# Editing a nanobody against a bacterial HD domain-containing protein

The target was a bacterial HD domain-containing protein: MIPETQTQSRPLSPRFAHALTYAFHLHQHQLRKGSSVPYISHLMSVAALVLEDGGNEDAAIAALLHDAIEDQGGNATRNEIRKQFGDAVLRIVDACTESDETPKPSWKERKLRAIAQLQQAEPAIQRVILADKLHNLRCIWTDWQRQGDRVWQRFNASPADILWFYRACLDAVGDRFSSPMLIELRTLLTNLENSLDNLRGCLKSIACNVKHSEIPPSPP

The starting nanobody, numbered sequentially like the target, was: QVQLVESGGGSVQAGGSLRLSCVASGDTSNIFIYGWFRQAPGKEREGVAALSVHYGLTYYADSVKGRFTVSLDNAKNTVYLQMNSLKPEDTALYYCAAFERVGGRYTVEDAIVYWGQGTQVTVSA

Predicted structure:
Amino acid sequence: MIPETQTQSRPLSPRFAHALTYAFHLHQHQLRKGSSVPYISHLMSVAALVLEDGGNEDAAIAALLHDAIEDQGGNATRNEIRKQFGDAVLRIVDACTESDETPKPSWKERKLRAIAQLQQAEPAIQRVILADKLHNLRCIWTDWQRQGDRVWQRFNASPADILWFYRACLDAVGDRFSSPMLIELRTLLTNLENSLDNLRGCLKSIACNVKHSEIPPSPP
Amino acid sequence: QVQLVESGGGSVQAGGSLRLSCVASGDTSNIFIYGWFRQAPGKEREGVAALSVHYGLTYYADSVKGRFTVSLDNAKNTVYLQMNSLKPEDTALYYCAAFERVGGRYTVEDAIVYWGQGTQVTVSA
Repeated sequence: MIPETQTQSRPLSPRFAHALTYAFHLHQHQLRKGSSVPYISHLMSVAALVLEDGGNEDAAIAALLHDAIEDQGGNATRNEIRKQFGDAVLRIVDACTESDETPKPSWKERKLRAIAQLQQAEPAIQRVILADKLHNLRCIWTDWQRQGDRVWQRFNASPADILWFYRACLDAVGDRFSSPMLIELRTLLTNLENSLDNLRGCLKSIACNVKHSEIPPSPP
Repeated sequence: QVQLVESGGGSVQAGGSLRLSCVASGDTSNIFIYGWFRQAPGKEREGVAALSVHYGLTYYADSVKGRFTVSLDNAKNTVYLQMNSLKPEDTALYYCAAFERVGGRYTVEDAIVYWGQGTQVTVSA
């Protein structure tokens, strides 16, 4: 019996094409928050990142469907995912779905729970969640290059809290695997953190009596 | 071009409160910071408070921390300075300033700065 010592990628089956079609139908009228970009763009991007990172077909299907329960039909959609794609896919999608707890905990409490769950999650779940974060951070970075700090207006949480959450997610995974995805996520996050620190420096310089002799006064 | 008009200054006894307003008009799309400055007779102009337009982050001079609050109403393009527990040493001409970013850089050194005409605050003992 030959030991199974290597992970091998395999071609995708028609099952993936079915999942893509299903994701399209579920989300076909949905747009990215604050834009006119079809939501399927995000789902396709996350699935592509998962595949490039070495995820299997179940993880790639789960990436296509990772918002389906939360956004598009709750328990009916959960049941359909299990029926069409199986328990392995559903387990990953459930891990991406926030609990419907009442009363709803604060933003910070929900994110602390998400970080703890990510830390304990199996690698397939970690891969999908980090791919989702990477795609969202790419979009923030791209928009920041064009709009500057206005990009943050579409979020309910402060930029500092959002960047804290991304950093905590990255730290929760640690060094368990080396991947271009994690390197890119770390780089983009550092760039955004540095931009925020520069802004804080500007505010302090203005408010704390750093000499402004180079700033022309208004004429009397 | 950005124009700034301050209002709300006046005379008040020590311990009182005033709220200054600064209405910004013109093309404010590249303004990233509003600041309040003040200048007392015989002194250099000094910073009082600063606010980021998009983050709501604020910074205060030590002499006003806990007494002054800066805020922004984006719908009205109006910056406020709420001044509580006023002291005679707060007496000054108060100026609003707007800092416009140049290109993709967010530095005071590179910013274009617009100033208002100022509004007088007088605090009597």

Every structure and outcome here reflects a prediction model's assessment of the interface rather than a laboratory measurement.

## 1. Y59F/F99Y

The first mutant combined Y59F in CDR2 with F99Y in CDR3, and predicted affinity stayed about the same. Phe59 lay against the target's Leu203, Lys204 and Cys208 just as tyrosine had, suggesting that the hydroxyl mattered little. Tyr99 kept the contact with target Ile206 and also reached Pro216. Neither edit was carried forward.

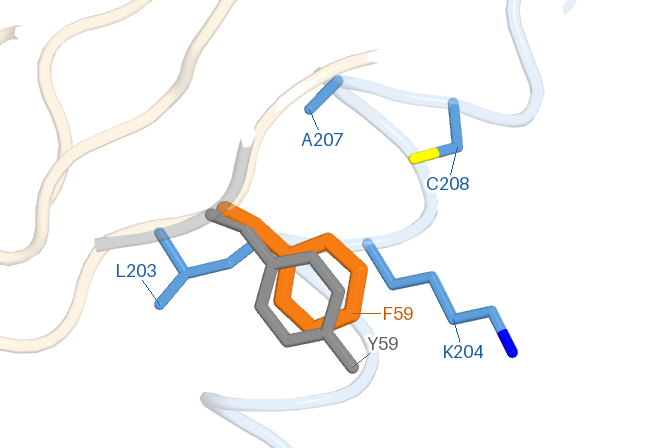
Y59F is shown with the old side chain in gray, the new one in orange, and target Leu203, Lys204, Ala207 and Cys208 in blue. Throughout, dashed lines are the polar contacts of just the one model drawn; only those that persist from model to model count as bonds in the text.

## 2. Y55W

With Y55W in CDR2, the nanobody was more likely to bind, by the model. Tyr55 had hydrogen-bonded to the target's Asp149 and Trp152. Tryptophan gave up those bonds, stayed against Trp152, Pro159, Leu196 and Leu199, and reached Leu163. Its larger ring probably filled this mostly hydrophobic pocket better.

Elsewhere, three hydrogen bonds disappeared, while binder Phe32 picked up target Cys202 and binder Tyr106 met target Ser195 and Asn198. This mutant became the parent sequence.

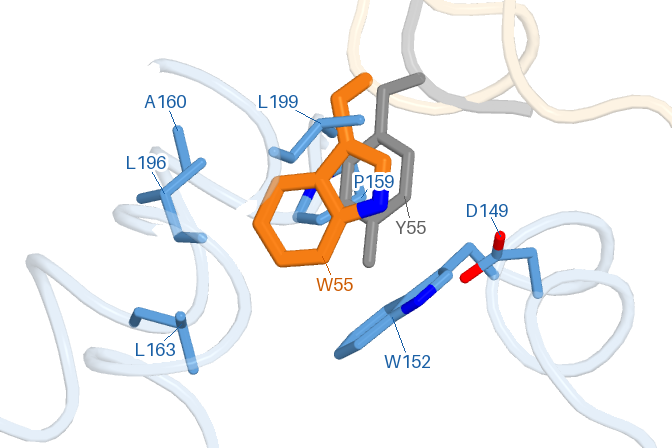
Y55W is shown among target Asp149, Trp152, Pro159, Leu163, Leu196 and Leu199.

## 3. H54G

H54G, next door in CDR2, left predicted affinity essentially unchanged. His54 had rested against the target's Asp149 and Gln153, whereas glycine only grazed Asp149, Trp152 and Pro159. Binder Arg101 gained a contact with target Trp144. The histidine side chain appeared dispensable, but the parent sequence stayed as it was.

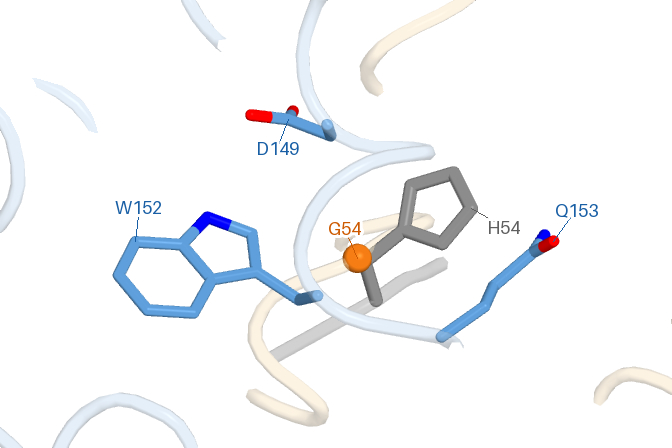
H54G is shown beside target Asp149, Trp152 and Gln153.

## 4. W55Y/T58K

Pairing two CDR2 edits, W55Y/T58K, brought a predicted loss. Tyr55 recovered its hydrogen bonds to the target's Asp149 and Trp152 but no longer reached Leu163. Thr58 had only brushed target Leu203, and Lys58 found no lasting partner. Undoing the earlier tryptophan gain was the likeliest cause, although the lysine may have contributed. Both edits were dropped.

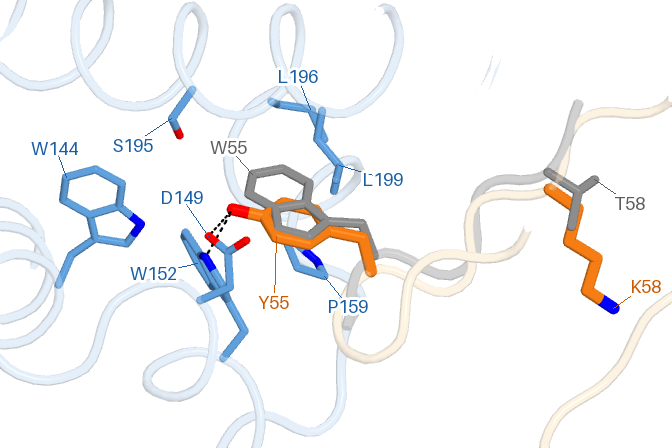
W55Y/T58K is shown with target residues including Asp149, Trp152, Pro159, Leu196 and Leu199.

## 5. L57I

The CDR2 edit L57I made no appreciable difference to predicted binding. Leucine and isoleucine both leaned on the target's Leu203, so this contact seemed indifferent to where the hydrophobic side chain branched. The parent sequence kept Leu57.

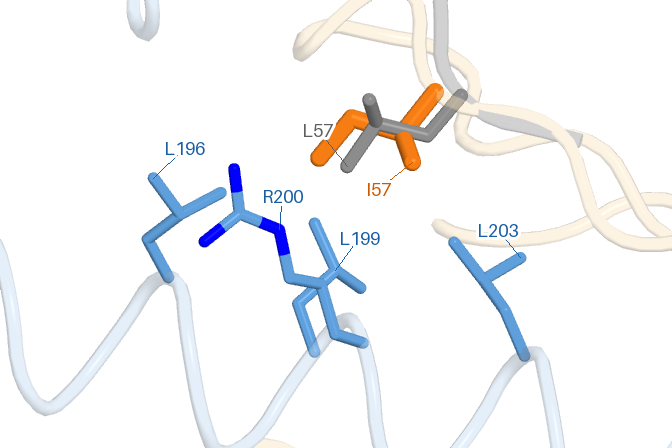
L57I is shown near target Leu196, Leu199, Arg200 and Leu203.

## 6. W55Y/V108I

When W55Y was joined by V108I in CDR3, predicted affinity fell. Ile108 touched the target's Cys202 and Ile206, as valine had. Tyr55 again traded the contact with target Leu163 for hydrogen bonds, and binder Phe32 lost target Cys202. Extra polar bonds apparently did not make up for the smaller ring, though an effect of Ile108 could not be excluded. The parent sequence was retained.

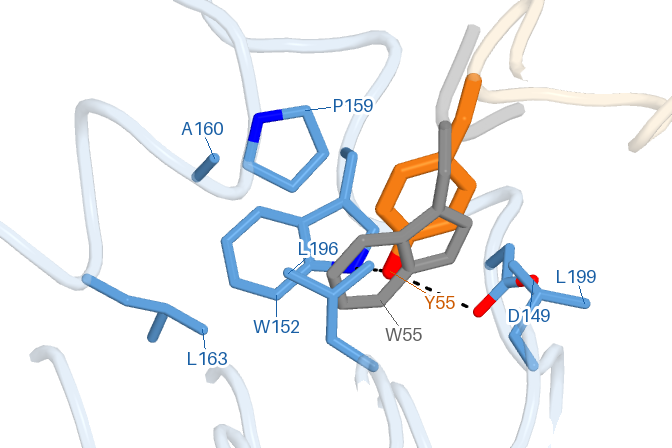
W55Y is shown among target Asp149, Trp152, Pro159, Leu163, Leu196 and Leu199.

## 7. Y106R/V108Y

The CDR3 mutant Y106R/V108Y was predicted to destabilize the complex. Tyr106 had touched the target's Trp144, Ser195, Asn198 and Leu199 and hydrogen-bonded to Asp149; arginine merely skimmed Cys202. Tyr108 kept valine's contacts and added target Ser205, but binder Phe32, Phe37 and Arg45 each lost an interaction.

Removing a well-seated aromatic ring was a plausible cause, as was added bulk at position 108. Neither edit was kept.

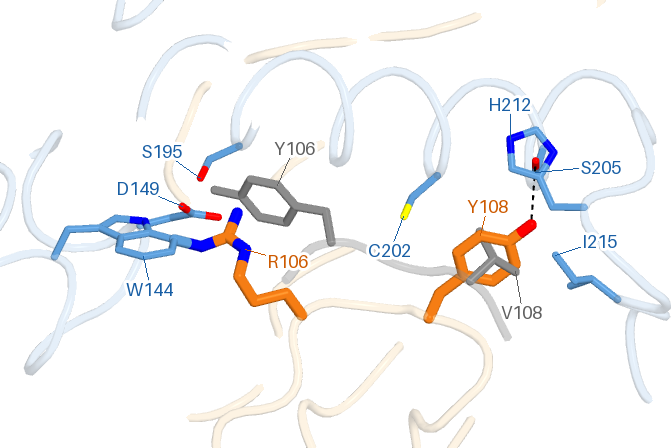
Y106R/V108Y is shown with target residues including Trp144, Asp149, Ser195, Cys202 and Ser205.

## 8. V53P/H54G

Editing adjacent CDR2 residues with V53P/H54G produced a predicted gain, which the contacts did not explain. Neither valine nor proline at position 53 engaged the target consistently, and Gly54 again made only glancing contact with target Asp149, Trp152 and Pro159.

Because H54G alone had been neutral, the gain pointed to proline, by itself or together with glycine. Proline restricts the backbone while glycine permits unusual angles, so the pair may have favored a suitable turn. Both edits entered the parent sequence.

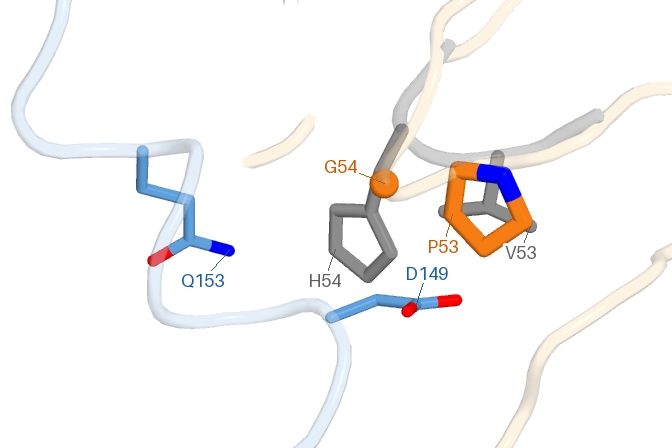
V53P/H54G is shown beside target Asp149 and Gln153.

## 9. S52K/Y106K

S52K/Y106K put lysines into CDR2 and CDR3, and predicted affinity fell sharply. Ser52 had sat against the target's Leu199 and Leu203, while Tyr106 had hydrogen-bonded to target Trp144 and Asp149. The mutant could not be placed reliably, leaving its contacts unknown. A long, charged side chain beside two leucines could have been costly, as could losing the tyrosine ring. The mutant was discarded.

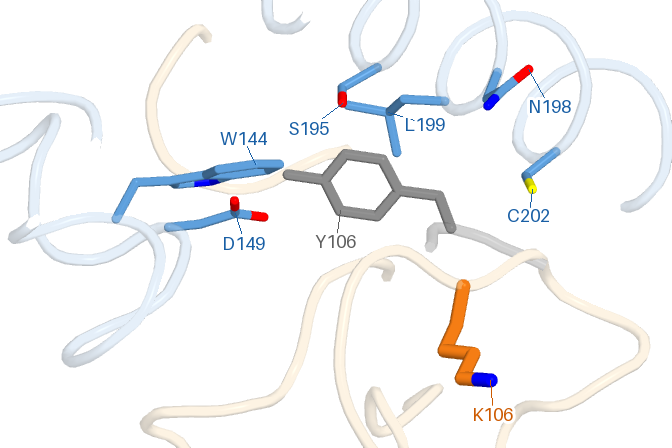
Y106K is overlaid on the parent sequence's pose, with target Trp144, Asp149, Ser195, Asn198, Leu199 and Cys202.

## 10. S52Y/G54I

With S52Y/G54I in CDR2, the nanobody was far less likely to bind, by the model. Again there was no trustworthy arrangement from which to read new contacts. Tyrosine may have been too large for serine's place against target Leu199 and Leu203, or branched isoleucine may have strained the turn after binder Pro53. The parent sequence kept both small residues.

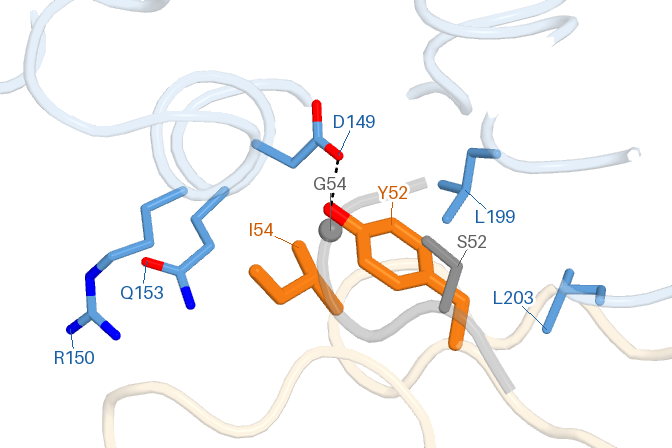
S52Y/G54I is shown with target Asp149, Arg150, Gln153, Leu199 and Leu203.

## 11. S52A/L57E

Another CDR2 pair, S52A/L57E, was predicted to stabilize the complex. Ala52 preserved serine's contacts with the target's Leu199 and Leu203, offering them a small nonpolar surface. Where Leu57 had touched target Leu203, Glu57 lay against Leu196 and formed a salt bridge with Arg200. Binder Trp55 also gained packing against target Trp144 and Asp149.

The charge pairing, the removal of a hydroxyl beside the leucines, or both could have helped. The two edits were carried forward together.

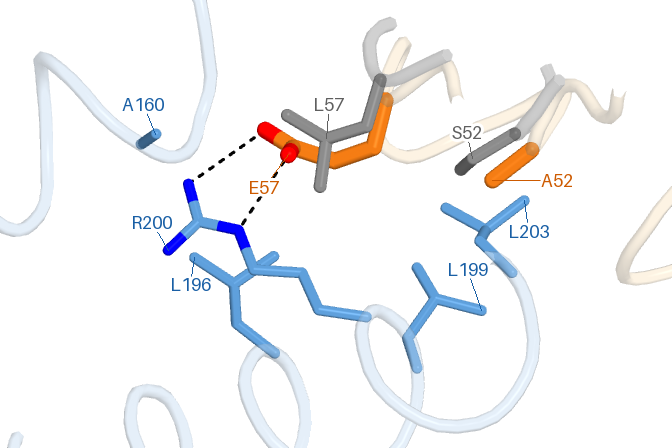
S52A/L57E is shown with target Ala160, Leu196, Leu199, Arg200 and Leu203.

## 12. W55Y/V108I

W55Y/V108I, now made in the updated parent sequence, gave a predicted loss. Trp55 had contacted the target's Trp144, Trp152, Pro159, Leu196 and Leu199 and by now hydrogen-bonded to Asp149. Tyr55 packed only against target Ser158 and Pro159, with a backbone hydrogen bond to Asp149, while Ile108 matched valine's contacts.

Binder Glu57 also lost target Leu196. New backbone hydrogen bonds to target Arg150 seemingly could not offset the emptier pocket, and the edits were dropped.

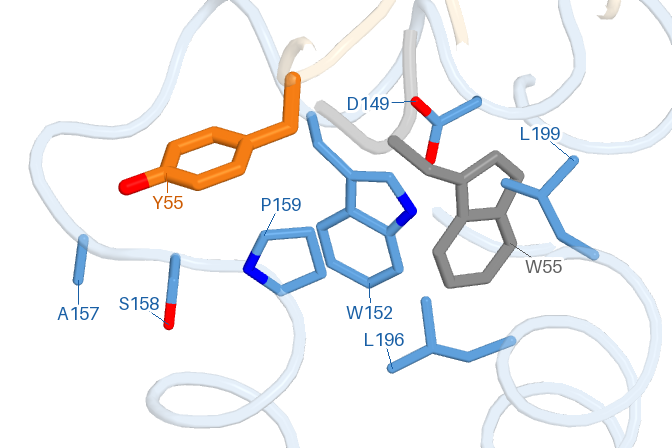
W55Y is shown among target Asp149, Trp152, Ser158, Pro159, Leu196 and Leu199.

## 13. I33W

The single CDR1 edit I33W caused a large predicted loss. Ile33 had nestled against Leu199, Cys202, Leu203 and Ile206 on one face of a target helix; tryptophan retained only the last two. Binder Ala50 and Ala52 also lost target Leu203, and binder Tyr59 lost target Cys208. The bulky ring probably wedged the helix away from CDR2. Ile33 stayed.

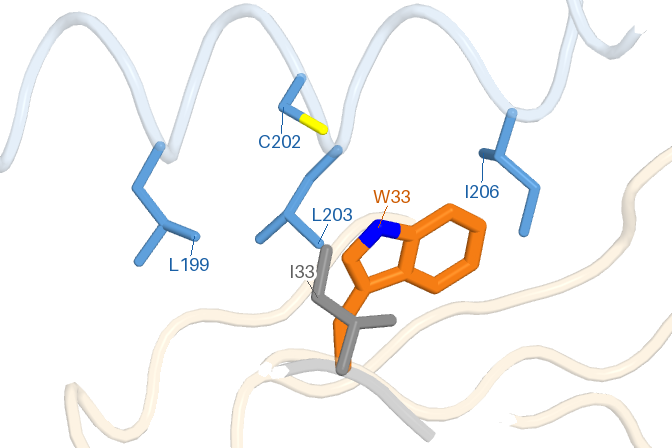
I33W is shown against target Leu199, Cys202, Leu203 and Ile206.

## 14. E57W

E57W in CDR2 was predicted to destabilize the complex severely. Tryptophan spread across the target's Leu196, Leu199, Arg200 and Leu203, but the salt bridge to Arg200 was gone. Binder Trp55 lost its packing against target Trp144, and binder Tyr106 against target Asp149, although new hydrogen bonds to Trp144 appeared. The missing charge and disturbed neighbors likely outweighed the broader contact, and the edit was not kept.

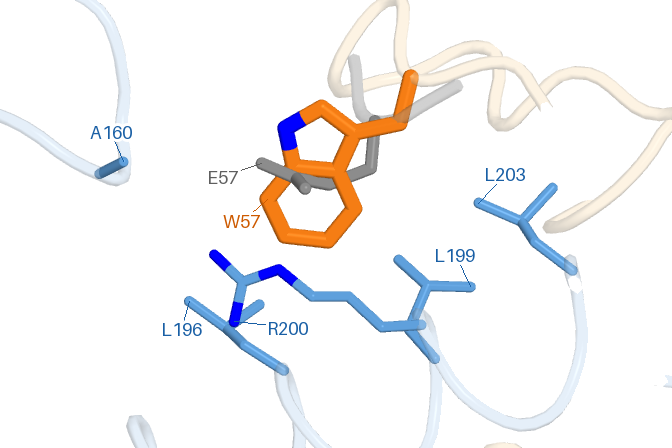
E57W is shown with target Ala160, Leu196, Leu199, Arg200 and Leu203.

## What this target wants from a binder

The best design was mutant 11, carrying S52A/V53P/H54G/Y55W/L57E: QVQLVESGGGSVQAGGSLRLSCVASGDTSNIFIYGWFRQAPGKEREGVAALAPGWGETYYADSVKGRFTVSLDNAKNTVYLQMNSLKPEDTALYYCAAFERVGGRYTVEDAIVYWGQGTQVTVSA

All five edits lay in CDR2. The design had a confidently predicted interface and was far more likely to bind than the starting nanobody, by the model.

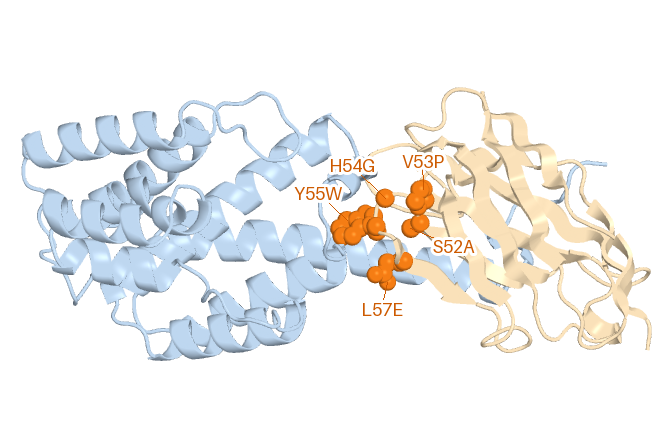
The whole final complex is shown with the target in pale blue, the binder in pale orange, and side chains that differ from the start as orange spheres.

The predictions favored a close, nonpolar fit along the target helix bearing Leu199, Cys202, Leu203 and Ile206. The binder supplied it with compact Ile33, Ala50, Ala52 and Val108, alongside aromatic Phe32, Phe37, Tyr59 and Phe99. A large ring was favored at binder position 55, where tryptophan occupied the pocket around target Trp152, Pro159 and Leu196, and binder Tyr106 covered nearby Trp144 and Asp149 on the target.

Two pairs of binder residues were also favored: Pro53 with Gly54, probably for loop shape, and Ala52 with Glu57, which set a negative charge opposite target Arg200.

The predictions argued against tryptophan at binder positions 33 and 57, and against returning to tyrosine at 55. On the less direct evidence of paired edits, they also discouraged large side chains at 52, isoleucine at 54, tyrosine at 108 and a positive charge in place of Tyr106.